# Tuning an antibody against an AlpA family regulator

The target is an AlpA family transcriptional regulator from Pseudomonadota.

Target sequence: MQSQPVTLIRRVELQRRVGLSKSAIYDRLDPKSTRHDPSFPRPVSLGGGRAVGFLEHEVDAYIAALVEASRAAA

Starting antibody Fv: VH: QVKLVQSGAEVKKPGASVKVSCKASGYGFTNADYAWVRQAPGQGLEWIGEILRGFTGANYAQKFQGRATMTADTSTSTVYMELSSLRSEDTAVYYCARYDRRPPGEEVWGQGTTVTVSS VL: DIQMTQSPSSLSASVGDRVTITCQASQDVMAYVNWYQQKPGKAPKLLIYYADKLVSGVPSRFSGSGSGTDYTFTISSLQPEDIATYYCQQTFFTASTFGGGTKVEIK

This is the structural model for those sequences.
Amino acid sequence: MQSQPVTLIRRVELQRRVGLSKSAIYDRLDPKSTRHDPSFPRPVSLGGGRAVGFLEHEVDAYIAALVEASRAAA
Amino acid sequence: QVKLVQSGAEVKKPGASVKVSCKASGYGFTNADYAWVRQAPGQGLEWIGEILRGFTGANYAQKFQGRATMTADTSTSTVYMELSSLRSEDTAVYYCARYDRRPPGEEVWGQGTTVTVSS
Amino acid sequence: DIQMTQSPSSLSASVGDRVTITCQASQDVMAYVNWYQQKPGKAPKLLIYYADKLVSGVPSRFSGSGSGTDYTFTISSLQPEDIATYYCQQTFFTASTFGGGTKVEIK
């Protein structure tokens, strides 16, 4: 399981996959936002700068949880 | 009500591997993240990694990438951390901790497992 | 992995004193900061999460504040039972990081 390659995706691709705007992503991450989602994928620091990526397996798990929640509510 | 019970103390030689277990009791085994943290004698806390809820993946501190492996067994409600290529610097108490992201204020720690690496 | 620089490494204060401990992150951690208390021979105990949220049952003399890269933990009136080592932790990035710890003693 852990021998699988780790894939990083950048914010723009995250936006595409989860269907959220840039501001909506940051609202999900910000604990002070009324839209804060503690389960939202957390970033990986890309070195000493401000660049961040997201781990694909965390994004996939998040999307799977959204889909499962939607099907349970239907 | 959730409790974490860890395996007993281990003594290992340099170059060996150790696998520490952390058995969860209570509910929601797969609905939480499980972290591993170590503490060398007289030193601070060092985060090793975590296995994610649903056990679909794990995150590791860069220092442990390639040496640490975290797994889970849902049939026994047990998470494992294996550390390979042991060195004397790996001598520490190893803790597992369970936390929910909702709500994040309820965190449970195991009692710790002493691992000693000596010639 | 990001660094959490915790200060001071140790301090000694009198009962009733205000005690302040700081952590500086090498990058913005968006208030994803925990504070822990650890007594000798015991696992750490979570006191504060999201920088300023007090865990249920933790005495109100403990508090936290901060944003961005700079975070502060305060004991408003030090009690004898507060002798411990305190740690900050960032949980914003997928690879979490602890500060180096602060040993608090009573004079």

All structures and binding outcomes here are computed predictions, with no experiments behind them.

## 1. L:F93Q

H: and L: mark the antibody's heavy and light chains, each numbered sequentially; target residues have no prefix. The first mutant replaces L:F93 in CDR-L3, which lies along the target loop at P43, V44 and S45.

L:F93Q yields a binder predicted to be equivalent to the parent, our starting design, which stays. Glutamine keeps V44 and hydrogen-bonds to S45, perhaps offsetting the lost ring, although L:Q27's hydrogen bonds and the H:E50 salt bridge to R42 disappear.

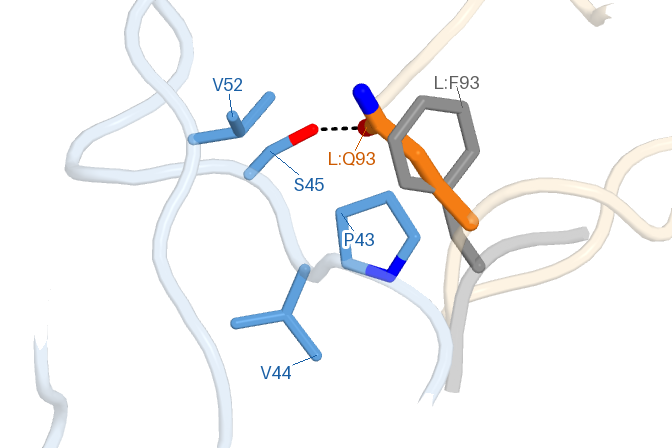
L:F93Q beside P43, V44 and S45, with the old side chain gray, the new one orange and target residues blue. Only one of the repeated predictions is pictured each time, with dashes for its possible hydrogen bonds; only those that persist from model to model count as bonds in the text.

## 2. H:R101N and L:F93S

H:R101 in CDR-H3 rests against P38, near the like-charged R42, while L:F93 covers P43 to S45.

The predicted effect on affinity is detrimental. The mutant finds no reliable binding position. Shortening both side chains may give up too much contact, but neither can be blamed alone.

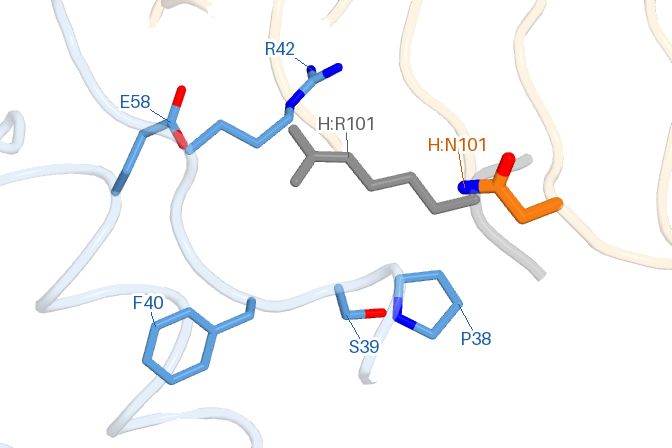
H:R101N overlaid on the parent's pose, near P38, R42 and E58.

## 3. L:Y32L

L:Y32 in CDR-L1 touches L29 and P31, and hydrogen-bonds to H36 and the L29 backbone.

With leucine in place, predicted binding is about the same, and the parent stays. Only the P31 contact survives at this position, suggesting that the tyrosine's hydrogen bonds are not strictly required.

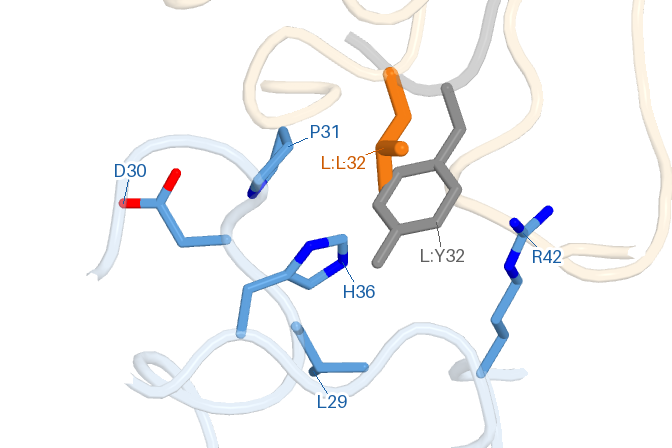
L:Y32L among L29, P31 and H36.

## 4. L:T94D

L:T94 nestles against R42, V44 and L55, and its backbone hydrogen-bonds to that of P43.

Aspartate yields a looser predicted binder, with no dependable docking. Although R42 offers a positive partner, burying a charge beside V44 and L55 is probably costly.

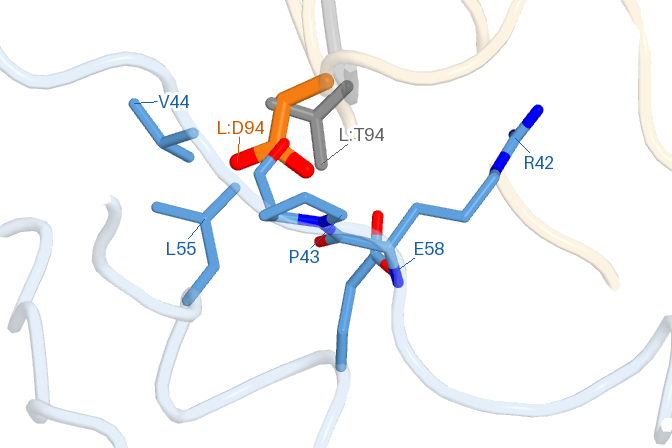
L:T94D laid onto the parent's pose, beside R42, V44 and L55.

## 5. H:L52H and L:Y32W

H:L52 in CDR-H2 leans on E58 in a target helix, and L:Y32 engages L29, P31 and H36.

No effect on affinity is expected, so the parent is kept. Histidine still meets E58. Tryptophan holds P31 and the L29 backbone bond, losing H36 but reaching R42. Both seem to cover much the same ground as before.

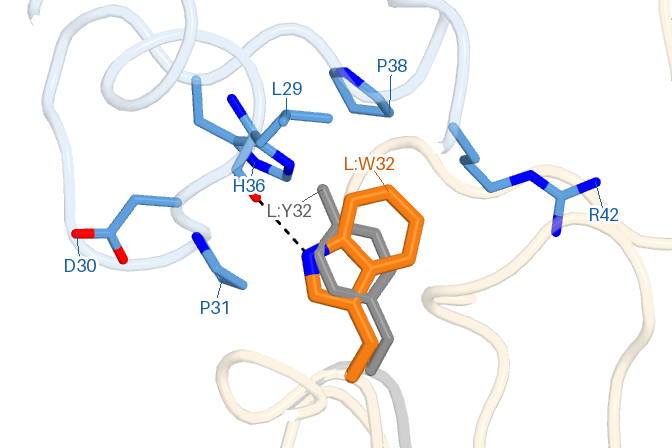
L:Y32W near L29, P31, H36 and R42.

## 6. L:Y32F

This replacement removes only the hydroxyl from L:Y32, the residue that hydrogen-bonds to L29 and H36.

Modelled binding is weaker than the parent's, and the pose becomes uncertain. Lost hydrogen bonds are a tempting explanation, but leucine lacks them too and is tolerated. The contacts leave this result unexplained.

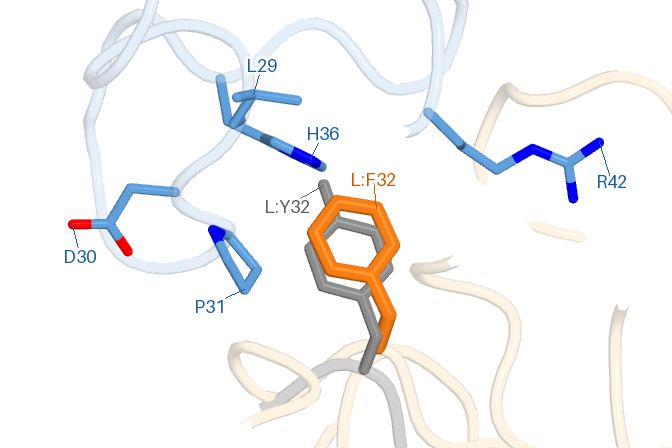
L:Y32F beside L29, P31 and H36.

## 7. L:Q27L

L:Q27 in CDR-L1 hydrogen-bonds to S45 and the backbone of G47.

Leucine gives a looser predicted binder without a well-defined complex. A greasy side chain may suit this polar spot poorly. The bonds alone are unlikely to be the whole story, since mutant 1 loses them without penalty.

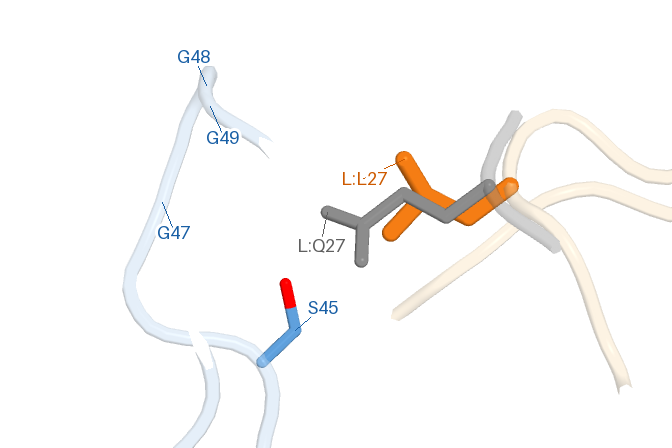
L:Q27L next to S45, G47 and G49.

## 8. L:Y50G and L:F92V

L:Y50 in CDR-L2 covers P31 and H36, while L:F92 in CDR-L3 sits against P43.

The computed effect on affinity is detrimental, and no convincing pose emerges. Aromatic rings fit well against prolines, so removing both plausibly strips away useful surface, though their shares cannot be separated.

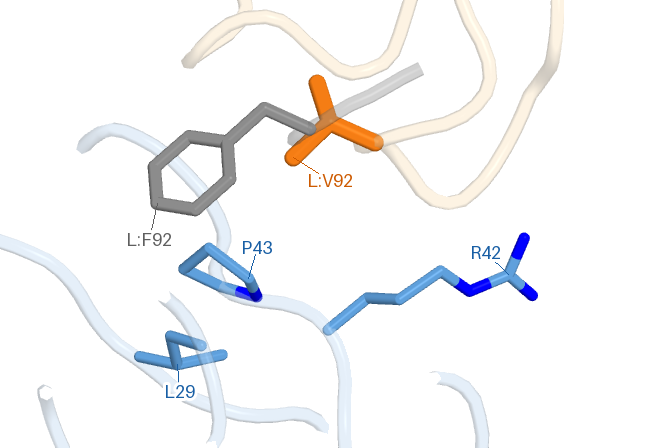
L:F92V near L29, R42 and P43.

## 9. H:P103H

H:P103 lies in CDR-H3 and makes no lasting contact with the target.

With histidine here, predicted binding is far stronger, and this mutant becomes the parent. The histidine has no steady contact either. Elsewhere, L:Y32 gains R42, H:E50 loses its salt bridge to R42, and H:R101 leaves P38. These shifts do not explain so large a gain; removing proline may let the loop settle differently.

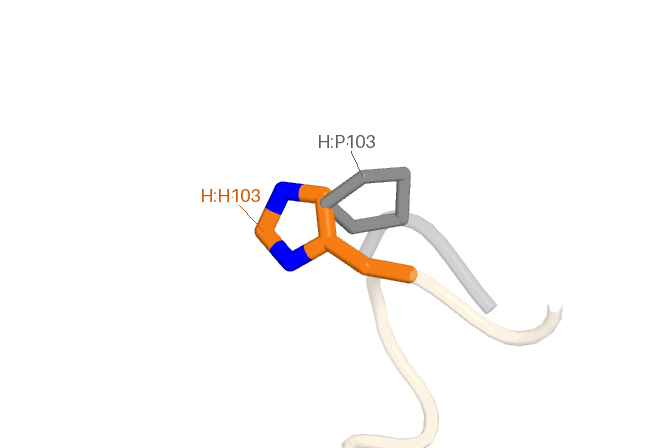
H:P103H, with no target residue close enough to show.

## 10. H:N59D and L:Y32L

In this parent, H:N59 in CDR-H2 only grazes L55 and E58. L:Y32 engages L29, P31, H36 and now R42.

The pair yields a far looser predicted binder that cannot be placed reliably. Leucine was tolerated in the earlier parent, so suspicion falls on an aspartate repelling E58. However, the tyrosine may matter more now.

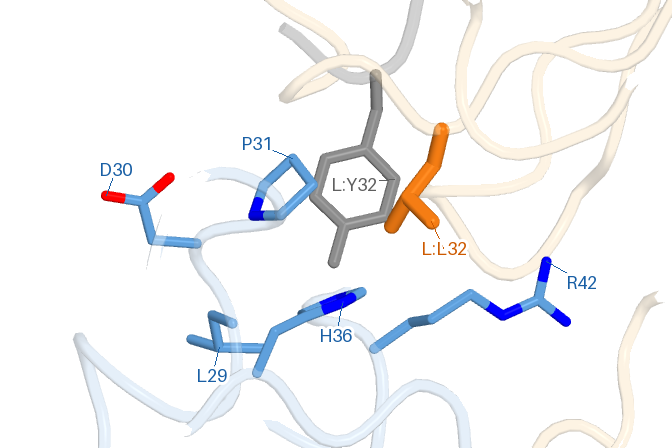
L:Y32L with L29, P31, H36 and R42.

## 11. H:R101I

H:R101 now forms a salt bridge with E58, while remaining close to R42.

Isoleucine's expected effect on affinity is detrimental. It contacts P38 and S39, but the antibody shifts, parting H:L52 from E58 and L:T94 from L55. The salt bridge probably outweighs any repulsion from R42.

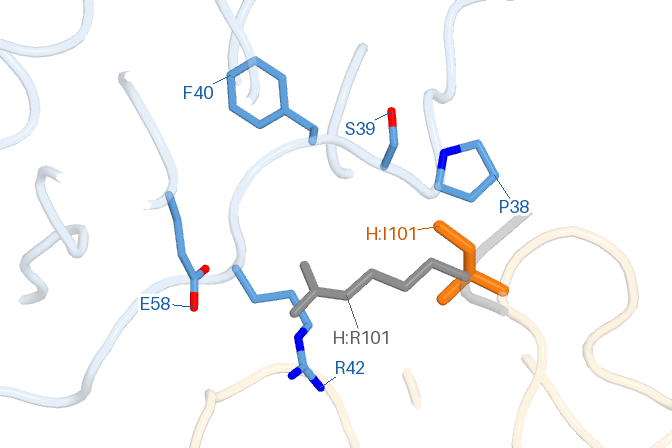
H:R101I among P38, S39, R42 and E58.

## 12. H:G57D and L:Y50I

H:G57 in CDR-H2 just brushes the target's H57, and L:Y50 lies over P31 and H36.

With both replacements, modelled binding is far weaker and no stable arrangement appears. Aspartate adds bulk and charge near the helix carrying E58, while isoleucine lacks tyrosine's flat face. Either could be responsible.

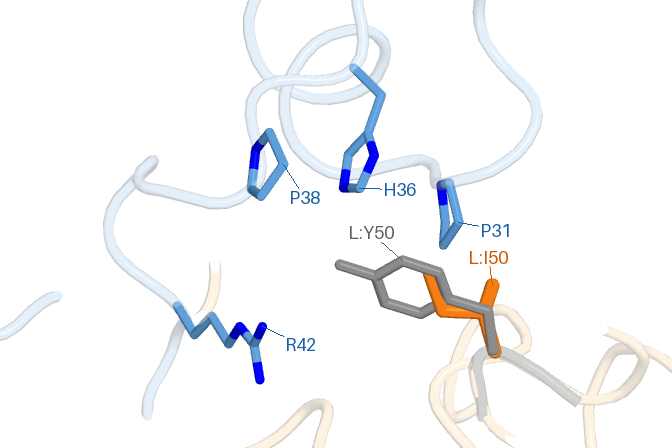
L:Y50I superimposed on the parent's pose, near P31 and H36.

## 13. L:F92Y

L:F92 touches both L29 and P43 in the current parent.

Tyrosine yields a looser predicted binder. It touches the same residues, so the contacts offer no explanation. Perhaps its hydroxyl is awkward to accommodate in this nonpolar patch.

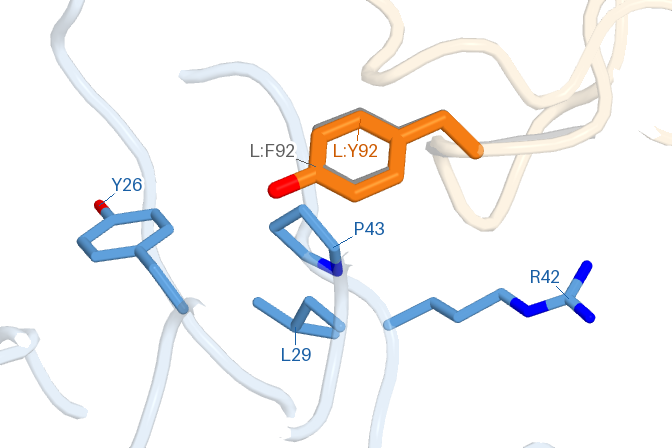
L:F92Y beside Y26, L29 and P43.

## 14. H:L52E and L:Y32D

H:L52 rests on E58, and L:Y32 spans L29, P31, H36 and R42.

The predicted effect on affinity is strongly detrimental, leaving no trustworthy pose. Glutamate would face the like-charged E58, and aspartate would put a charge against L29 and P31. Both are plausible causes.

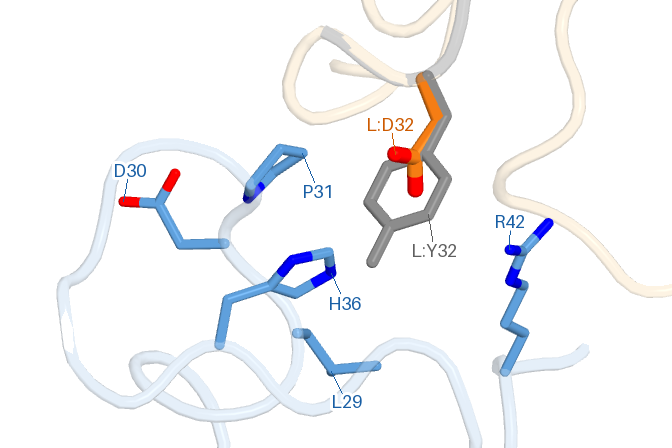
L:Y32D placed on the parent's pose, near L29, P31 and R42.

## 15. H:A58T and L:A31G

Both alanines are peripheral: H:A58 in CDR-H2 skims the target's H57, and L:A31 in CDR-L1 skims K32.

With this pair in place, predicted binding is stronger, and it joins H:P103H in the parent. Threonine still only skims H57, and glycine makes no steady contact. However, H:T56 now reaches A61, and H:R101 lies against P38 and R42. The benefit is probably indirect and cannot be assigned to either replacement.

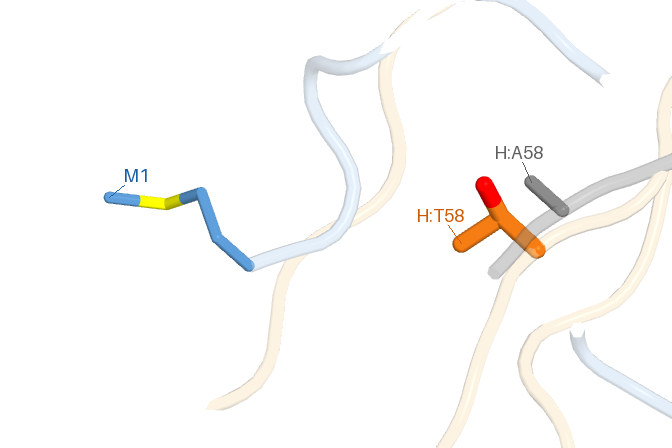
H:A58T, with the target's M1 in view.

## 16. L:A95G and L:S96K

L:A95 and L:S96 follow L:T94 in CDR-L3, and neither touches the target consistently.

Together the replacements yield a tighter predicted binder, and both are kept. Neither new residue makes steady contact. Instead, H:R101 gains a salt bridge to E58, L:Q27 bonds to the G49 backbone, and L:F93 reaches V52. Meanwhile, H:R101 and L:T94 ease off R42, and L:T94 also leaves V44. The pair may subtly reshape the loop.

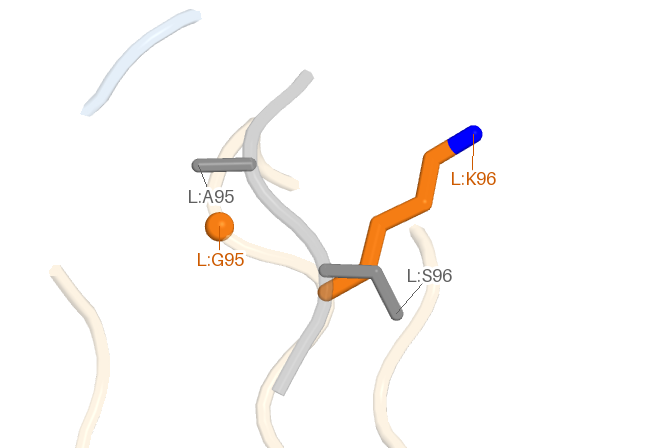
L:A95G and L:S96K, with no target residue near enough to draw.

## What this target wants

The best design is mutant 16, carrying H:A58T, H:P103H, L:A31G, L:A95G and L:S96K. It is predicted to bind far better than the start, with a confidently modelled interface.

Final sequence: VH: QVKLVQSGAEVKKPGASVKVSCKASGYGFTNADYAWVRQAPGQGLEWIGEILRGFTGTNYAQKFQGRATMTADTSTSTVYMELSSLRSEDTAVYYCARYDRRHPGEEVWGQGTTVTVSS VL: DIQMTQSPSSLSASVGDRVTITCQASQDVMGYVNWYQQKPGKAPKLLIYYADKLVSGVPSRFSGSGSGTDYTFTISSLQPEDIATYYCQQTFFTGKTFGGGTKVEIK

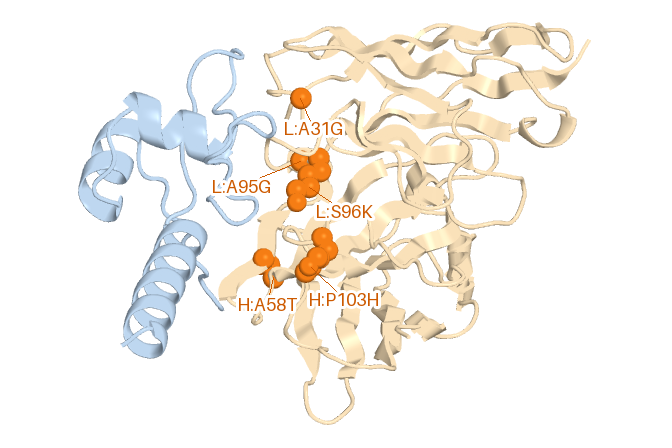
The final complex, with the target pale blue, the antibody pale orange and changed side chains as orange spheres.

The predictions favor broad side chains over L29, P31, H36 and P43: phenylalanine at L:F92 and tyrosines at L:Y32 and L:Y50, although L:Y50 was never changed alone. L:Y32 also accepts leucine or tryptophan in the starting background, but not phenylalanine. Nearby, L:M30 covers Y26, L29 and D30, and L:D52 pairs with K32; neither was varied.

Along the loop from P43 to G49, the models favor a polar L:Q27, phenylalanine or glutamine at L:F93, and an uncharged L:T94, whose backbone bonds to P43. At the helix, they favor H:R101 pairing with E58, supported by H:L52 and by H:N59's hydrogen bonds to H57 and E58.

Avoid adding acidic residues near E58 or the nonpolar patches, or stripping the aromatic rings from L:Y50 and L:F92: every such mutant has weaker predicted binding, though most carry two replacements. All the predicted gains come from positions that touch the target little or not at all, so the models favor keeping the main contact residues and adjusting the loops around them.